The binder covered an exposed strand of the target, the loops at either end of it and the charged face of a nearby helix. The target was a RelE/ParE family toxin from a type II toxin-antitoxin system of Methanosalsum natronophilum, and the binder was a 69-residue miniprotein. Nothing was measured in the lab: all structures and outcomes were computed predictions.

Target: MKRITVNISNEAYSTLNEYKAINDLETVDDALDQIILTHTEHILPKKRIYKDIYYEIVKEDNIWTVKYYKLNSSENLEQLPTVHRHINRPPEEEIKQDIDRSFYSKESS

Starting binder: PRLLNRFRLDRYTIYFYRDENGKIRAYYTEDGKKPRYLDDELEREDDDRYAVWITLDGVQYKFSIRVPN

Predicted complex (target, then binder):
């Protein structure tokens, strides 16, 4: 176990106590530990959402990659087997059009 | 033929190029083997944007580039 000393705002401390109370925890240290461990992937920038598709835009090796996710029946985000790669950062409107095409396209004969 | 850009993806490489007639085309190779041309998968999305839509190893990919005139 690591010990740290930090300065946090009164609002942040109030939130920790609220979390402790809601989750019936013994200490604010327990609340902080649980928040960090439960939300490690959420400490990063939030995924955006369009309709029921979550997406994130990541720059890797000068390539812009869009990854797509959907909530499964257990309400956990599950990555979809769809990955888009762009030389230039796609604007939000292009991503929404790509979502409509990839996941909501109409069939026509 | 002039190479415009490429995307490396595991054992695949996707190439966008301008042919000798100035037409934008695309192909991919698997571990440097003979090219597989993507003429049916290539779409023009804008005056200066092109994309290839292809499934590789069960994943649906889009690869897009911007090509100046």
């Amino acid at each position: 176990m690591k010990r740290i000393t930090v300065n946090i705002s009164n609002e942040a401390y109030s939130t920790l106590n609220e979390y402790k109370a809601i989750n019936d925890l013994e200490t604010v240290d327990d609340a902080l530990d649980q928040i960090i461990l439960t939300h490690t992937e959420h400490i990063l920038p939030k995924k955006r959402i369009y309709k029921d598709i979550y997406y994130e835009i990541v720059k890797e090796d000068n390539i812009w990659t869009v990854k797509y996710y959907k909530l499964n029946s257990s309400e956990n985000l599950e990555q979809l087997p769809t990955v888009h790669r762009h030389i230039n950062r796609p604007p939000e409107e292009e991503i929404k059009q790509d979502i409509d095409r990839s996941f909501y396209s109409k069939e026509s004969s | 033929p002039r190479l415009l850009n490429r995307f490396r993806l595991d054992r695949y490489t996707i190439y966008f190029y301008r042919d000798e007639n100035g037409k934008i085309r695309a192909y991919y190779t698997e571990d440097g083997k003979k090219p597989r041309y993507l003429d049916d998968e290539l779409e023009r999305e804008d005056d200066d944007r092109y994309a290839v839509w292809i499934t590789l190893d069960g994943v649906q990919y889009k690869f897009s580039i911007r090509v100046p005139n």

Every swap was made in the binder. Each variant was compared with its parent, the best design up to that point.

## Variant 1

In p.Leu9Tyr + p.Arg49Leu + p.Lys62Glu, strand 1's Leu9 had grazed target Arg85, and strand 5's Arg49 had paired with target Glu94. Lys62, on strand 6, had formed salt bridges with target Glu94 and Asp98 and lain against His84 and His86. The variant ranked far lower, with no reliable pose. Removing two positive charges and adding a negative one probably suited this acidic patch poorly.

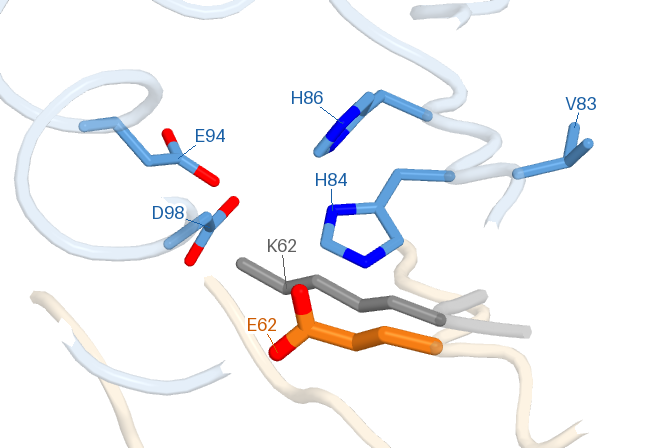
The p.Lys62Glu swap, laid onto the parent's pose near target Glu94 and Asp98, with old side chains gray, new ones orange and target residues blue. Here and below, any dashes link polar atoms that lie close in one sampled model; the text goes by what most predictions agree on, which may be fewer bonds.

## Variant 2

Before p.Phe7Glu + p.Phe63Asn + p.Ser64Leu, strand 1's Phe7 had nestled against target Ile63, Arg85, His86 and Ile87. On strand 6, Phe63 had rested on target Arg85 and Ser64 had hydrogen-bonded to His86. Predicted affinity was much lower, and the binder could not be placed confidently. Polar replacements for two rings likely sacrificed nonpolar packing.

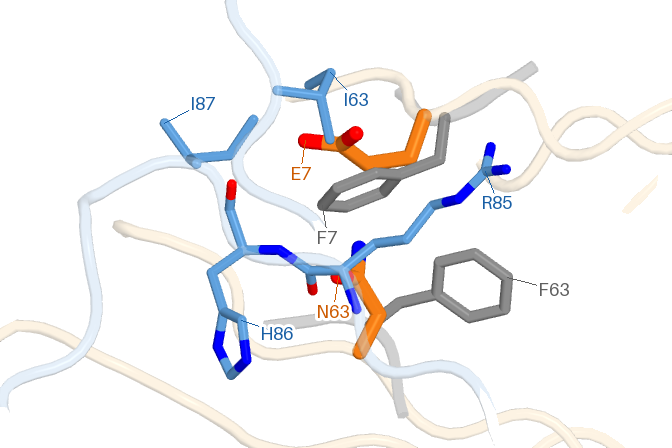
The p.Phe7Glu + p.Phe63Asn swaps, laid onto the parent's pose beside target Ile63, Arg85 and Ile87.

## Variant 3

The swaps p.Glu43Asn + p.Gln60His altered a strand 4 salt bridge to target Arg101 and a strand 6 hydrogen bond to target Thr82. The variant was predicted to bind more tightly and became the parent. His60 lost that hydrogen bond but kept its packing and backbone pairing. Asn43 only brushed target Arg101, while binder Glu45 took over the salt bridge and no longer sat near target Glu94 and Asp98. Relief of that repulsion may explain the gain.

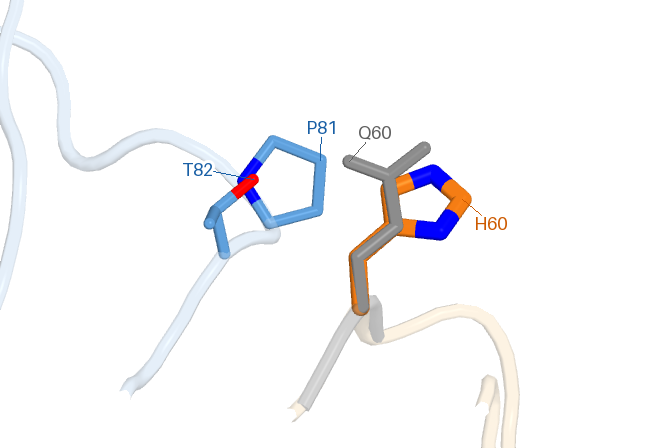
The p.Gln60His swap beside target Pro81 and Thr82.

## Variant 4

With p.Arg49Tyr + p.Lys62Glu + p.Phe63Tyr, the binder gave up both partners of target Glu94 and added a hydroxyl to the ring on target Arg85. This was predicted to destabilize the complex greatly, and no dependable pose emerged. Charge mismatch was again a plausible cause.

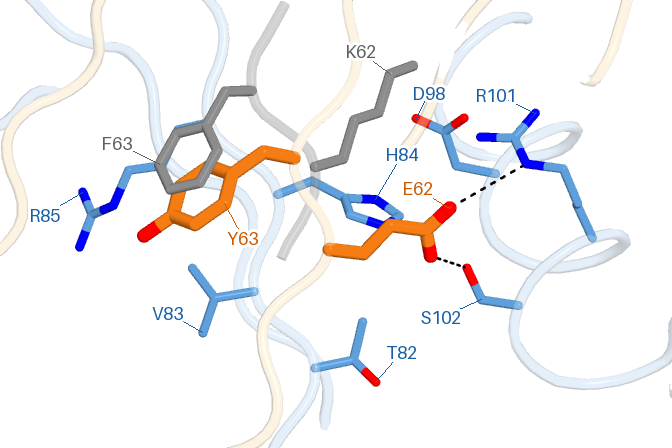
The p.Lys62Glu + p.Phe63Tyr swaps near target His84, Arg85 and Asp98.

## Variant 5

The set p.Phe7Val + p.Trp53Asn + p.Lys62Ala shortened the ring by target Ile87, the lysine bridging to target Glu94 and Asp98, and strand 5's Trp53, which had covered target His84, Asp98 and Arg101. It was expected to hurt badly. The pose was uncertain, perhaps because so much contact surface went at once.

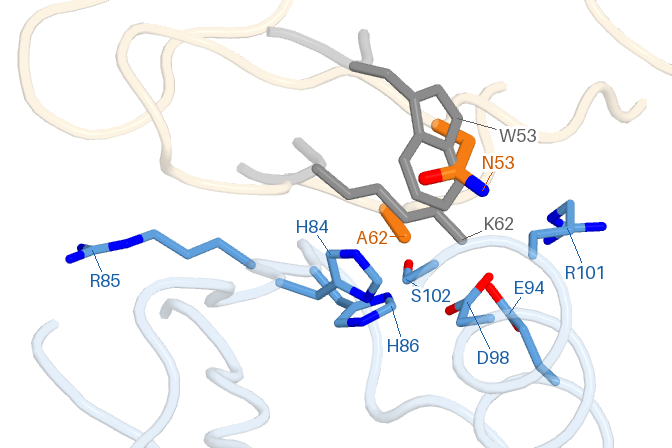
The p.Trp53Asn + p.Lys62Ala swaps near target His84, Asp98 and Arg101.

## Variant 6

In p.Tyr27Phe + p.Val59Ile, strand 3's Tyr27 had made no lasting target contact, and strand 6's Val59 had leaned on target Val83. Predicted affinity was essentially unchanged, so the parent stayed. Ile59 made the same contact, suggesting that either branched side chain sufficed.

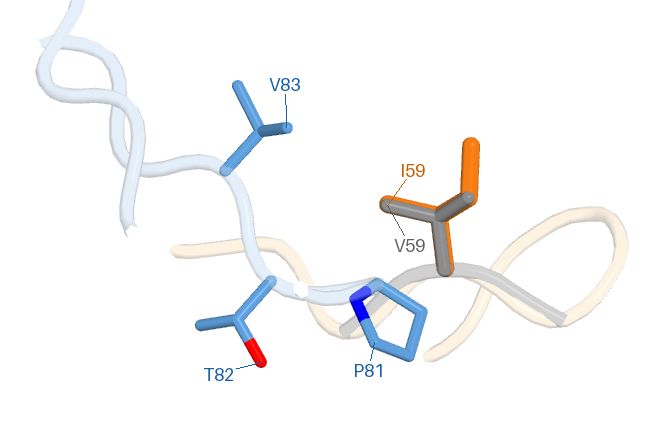
The p.Val59Ile swap beside target Val83.

## Variant 7

The swaps p.Asn43Thr + p.Val59Leu + p.Tyr61Arg replaced a residue skimming target Arg101 and two strand 6 residues resting on target Val83. Binding was predicted to be far weaker, with no trustworthy pose. Arg61 may have fitted poorly between nonpolar Val83 and positive Arg85 on the target.

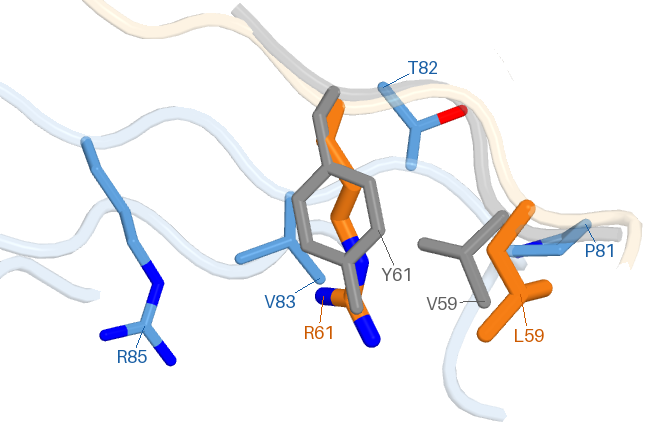
The p.Val59Leu + p.Tyr61Arg swaps, laid onto the parent's pose near target Val83 and Arg85.

## Variant 8

Before p.Leu9Ile + p.Ser64Ala + p.Arg66Glu, Leu9 had grazed target Arg85, Ser64 had lain against target His86, and strand 6's Arg66 had just reached target Asn88. The variant ranked lower. Ile9 and Ala64 kept the old contacts and Glu66 settled against Asn88, so the contacts did not explain the drop.

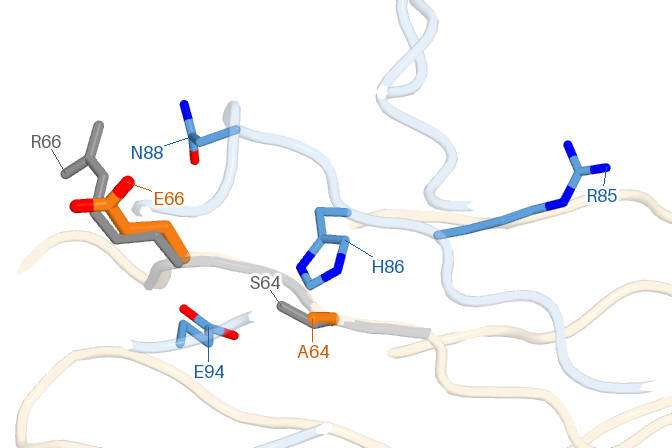
The p.Ser64Ala + p.Arg66Glu swaps near target His86 and Asn88.

## Variant 9

The set p.Asn43Glu + p.Tyr61Arg + p.Phe63Trp restored the acid near target Arg101 and replaced the rings on target Val83 and Arg85. Predicted affinity fell steeply, and the pose was unresolved. Arg61, shared with variant 7, was a suspect but was never tested alone.

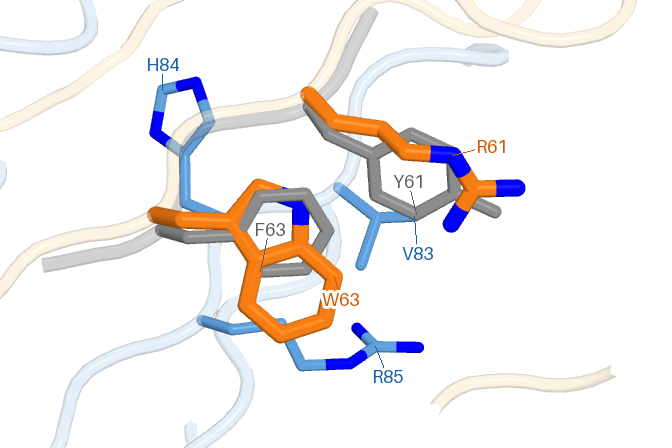
The p.Tyr61Arg + p.Phe63Trp swaps near target Val83 and Arg85.

## Variant 10

The pair p.Phe7Ser + p.Ile65Met changed two residues that had packed against target Ile87, from strands 1 and 6. It was predicted to destabilize the complex severely. Met65 kept that contact, but Ser7 only skimmed target Ile63 and Arg85, pointing to the missing ring as the likelier cause.

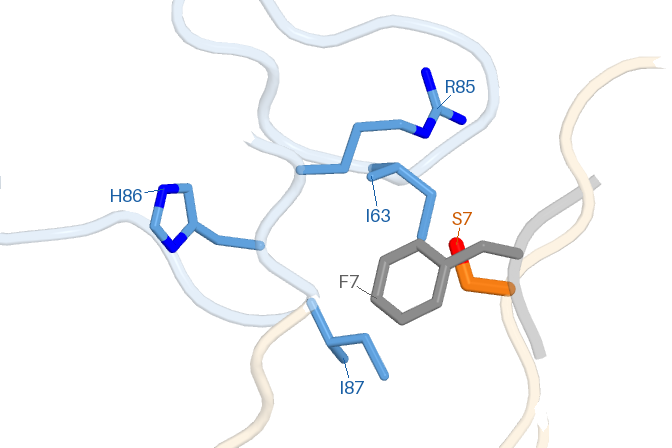
The p.Phe7Ser swap beside target Ile63, Arg85, His86 and Ile87.

## Variant 11

With p.Phe7Tyr + p.Gly58Tyr + p.Phe63Trp, both rings on target Arg85 grew, as did a loop glycine that had brushed target Pro81. The variant ranked much lower and had no convincing pose. The added bulk may not have fitted.

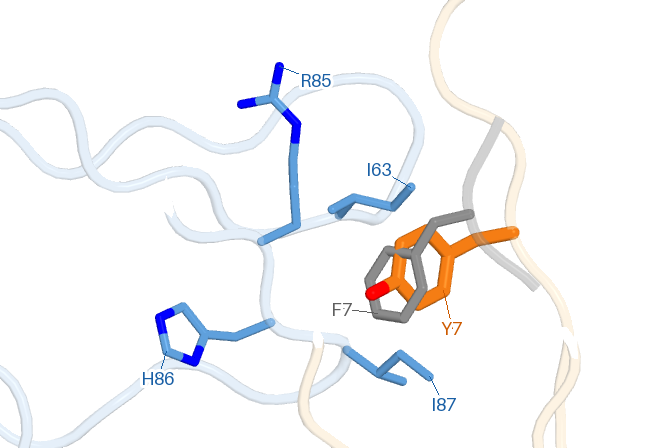
The p.Phe7Tyr swap near target Ile63, Arg85 and Ile87.

## Variant 12

The swaps p.Glu45Arg + p.Arg66Lys reversed the strand 4 charge paired with target Arg101 and changed the residue grazing target Asn88. Weaker binding was predicted. Yet Arg45 formed salt bridges to target Glu94 and Asp98 and a hydrogen bond to Gln97, while Lys66 lay against target Asn88. These gains apparently did not make up for losing the Arg101 pairing.

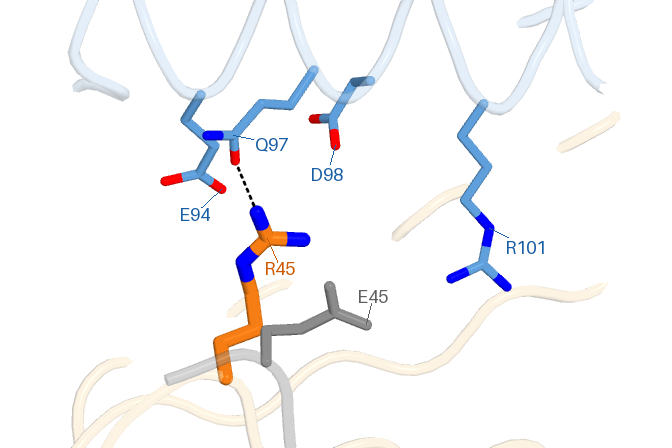
The p.Glu45Arg swap among target Glu94, Gln97, Asp98 and Arg101.

## Variant 13

In p.Tyr15Phe + p.Ile65Leu + p.Arg66Glu, strand 2's Tyr15 had lacked a steady target contact, Ile65 had rested on target Ile87, and Arg66 had grazed target Asn88. Predicted affinity was higher, making this the new parent. Leu65 kept its packing, and Glu66 lay against Asn88 with a backbone hydrogen bond, perhaps securing the strand's end. Glu66 had also appeared in lower-ranked variant 8, so it could not take sole credit.

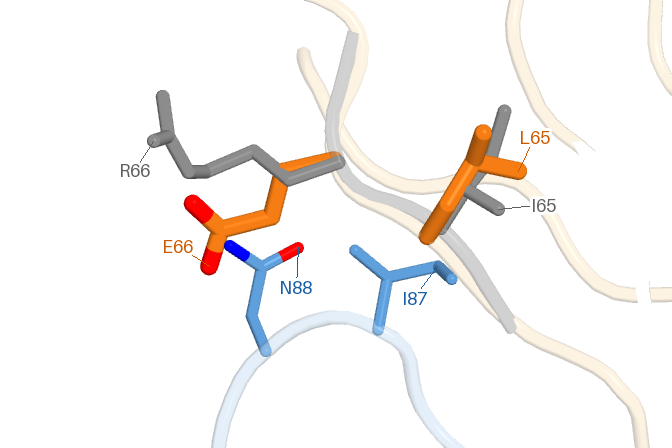
The p.Ile65Leu + p.Arg66Glu swaps beside target Ile87 and Asn88.

## Variant 14

On strand 4, p.Glu45Leu + p.Asp46Phe replaced the partner of target Arg101 and a neighbor with no steady target contact. This was expected to hurt. Leu45 merely brushed target Glu94, and binder Trp53 lost its packing on target His84 and Asp98. The missing salt bridge probably contributed.

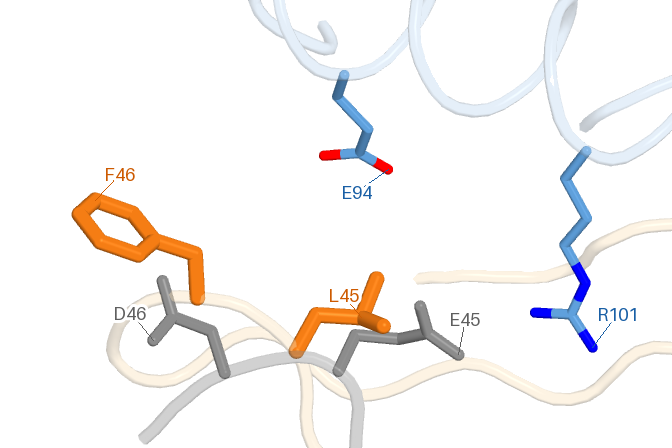
The p.Glu45Leu + p.Asp46Phe swaps with target Glu94 and Arg101.

## Variant 15

The set p.Glu20Lys + p.Glu45Leu + p.Asp46Phe repeated those swaps and reversed a loop charge that had made no lasting target contact. It ranked far lower than the parent. The contacts changed as in variant 14, leaving the added cost of Lys20 unexplained.

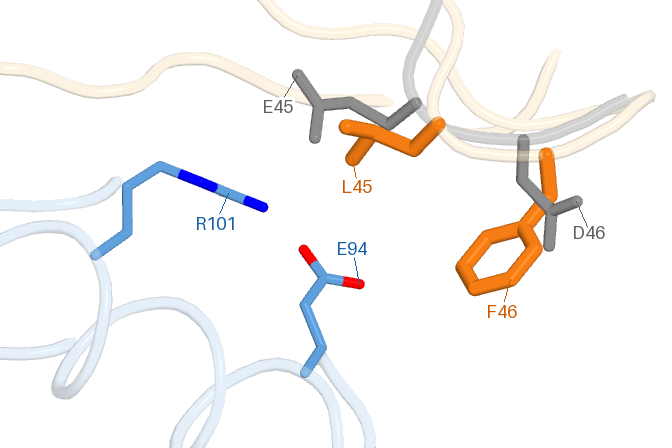
The p.Glu45Leu + p.Asp46Phe swaps in this variant, with target Glu94 and Arg101.

## Variant 16

The swaps p.Arg49Ala + p.Lys62Arg + p.Phe63His changed both partners of target Glu94 and the ring on target Arg85. The binder was predicted to bind much more weakly and found no reliable pose. Keeping a positive charge at position 62 was evidently not enough alongside the other changes.

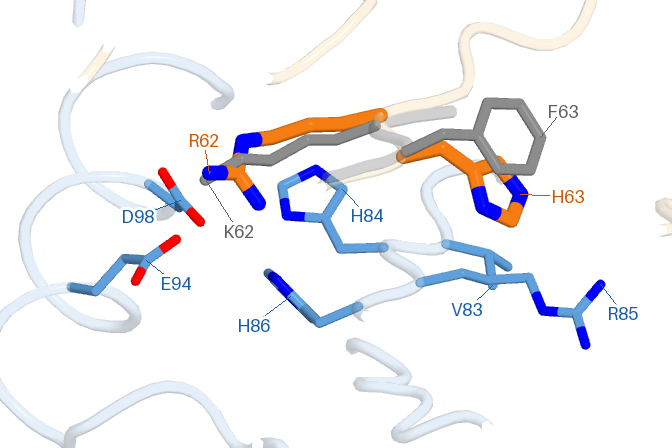
The p.Lys62Arg + p.Phe63His swaps, laid onto the parent's pose near target Arg85, Glu94 and Asp98.

## Variant 17

Before p.Glu45Gln + p.Phe63Val + p.Glu66Gln, these positions had engaged target Arg101, Arg85 and Asn88, respectively. Predicted affinity dropped sharply. In a different pose, Gln45 hydrogen-bonded to target Arg101, Val63 met target Ile87, and Gln66 had no steady contact. The lost charges and ring may have helped hold the original alignment.

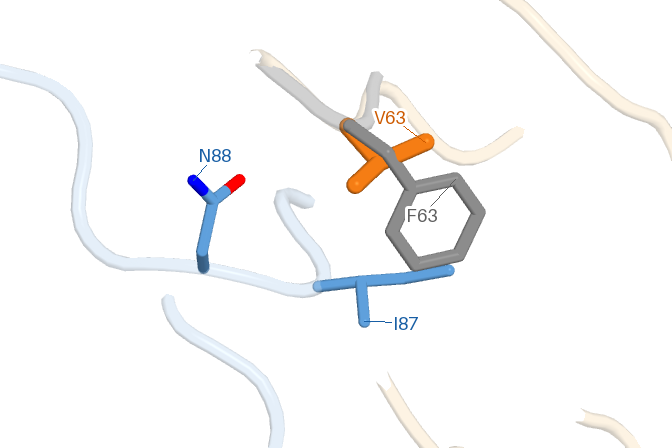
The p.Phe63Val swap near target Ile87 and Asn88, with the old binder laid onto the new pose.

## Variant 18

The set p.Glu45Met + p.Arg49Tyr + p.Gly58Asp removed salt bridges to target Arg101 and Glu94 and added an acid near target Pro81. Strong destabilization was predicted. Met45 and Asp58 made only glancing contacts, while Tyr49 packed against and hydrogen-bonded to Glu94. Neutral contacts seemed a poor substitute for charge pairs.

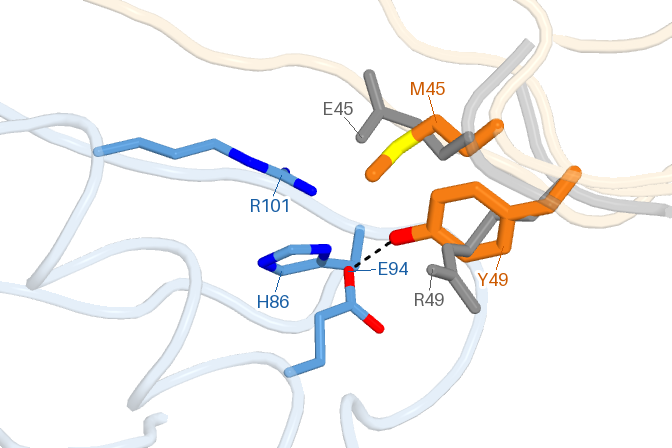
The p.Glu45Met + p.Arg49Tyr swaps near target Glu94 and Arg101.

## Variant 19

In p.Arg6Tyr + p.Trp53Tyr + p.Val59Ile, strand 1's Arg6 had grazed target Ile87, Trp53 had covered target His84, Asp98 and Arg101, and Val59 had leaned on target Val83. The variant ranked about level with the parent, which was kept. Tyr6 and Ile59 preserved the old contacts, and Tyr53's new hydrogen bond to Arg101 may have offset its lost packing.

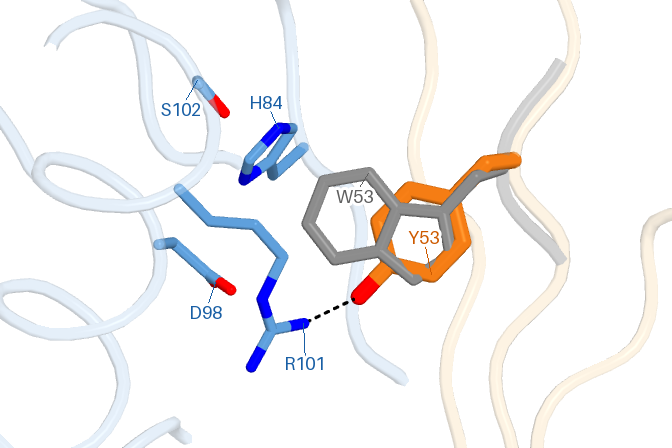
The p.Trp53Tyr swap near target His84, Asp98 and Arg101.

## What the predictions favored

The best design was variant 13, carrying p.Tyr15Phe + p.Glu43Asn + p.Gln60His + p.Ile65Leu + p.Arg66Glu. It ranked far higher than the start, with a confidently predicted interface.

Final binder: PRLLNRFRLDRYTIFFYRDENGKIRAYYTEDGKKPRYLDDELNREDDDRYAVWITLDGVHYKFSLEVPN

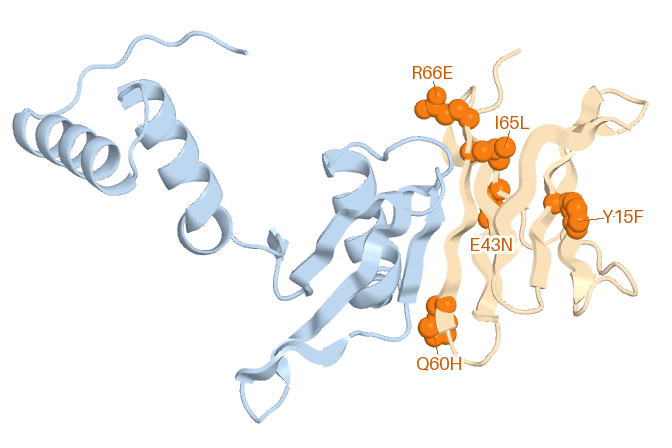
The final complex, with the target pale blue, the binder pale orange and side chains that differ from the start as orange spheres.

The predictions favored a binder strand that paired its backbone, through positions 60, 62 and 64, with the target from Pro81 to Ile87. Around it they favored nonpolar cover: Phe7 against target Ile63, Arg85, His86 and Ile87, Tyr61 on target Val83, Phe63 on target Arg85, and Leu65 on target Ile87. Binder position 59 accepted valine or isoleucine, and position 53 tryptophan or tyrosine.

The target's helix called for matched charges, with binder Arg49 and Lys62 facing its Glu94 and Asp98, and binder Glu45 facing its Arg101. Since the swaps came in groups, these preferences remained inferences. The predictions argued against placing acids beside the target's acidic pair, removing those salt bridges, or changing the rings at binder positions 7, 61 and 63.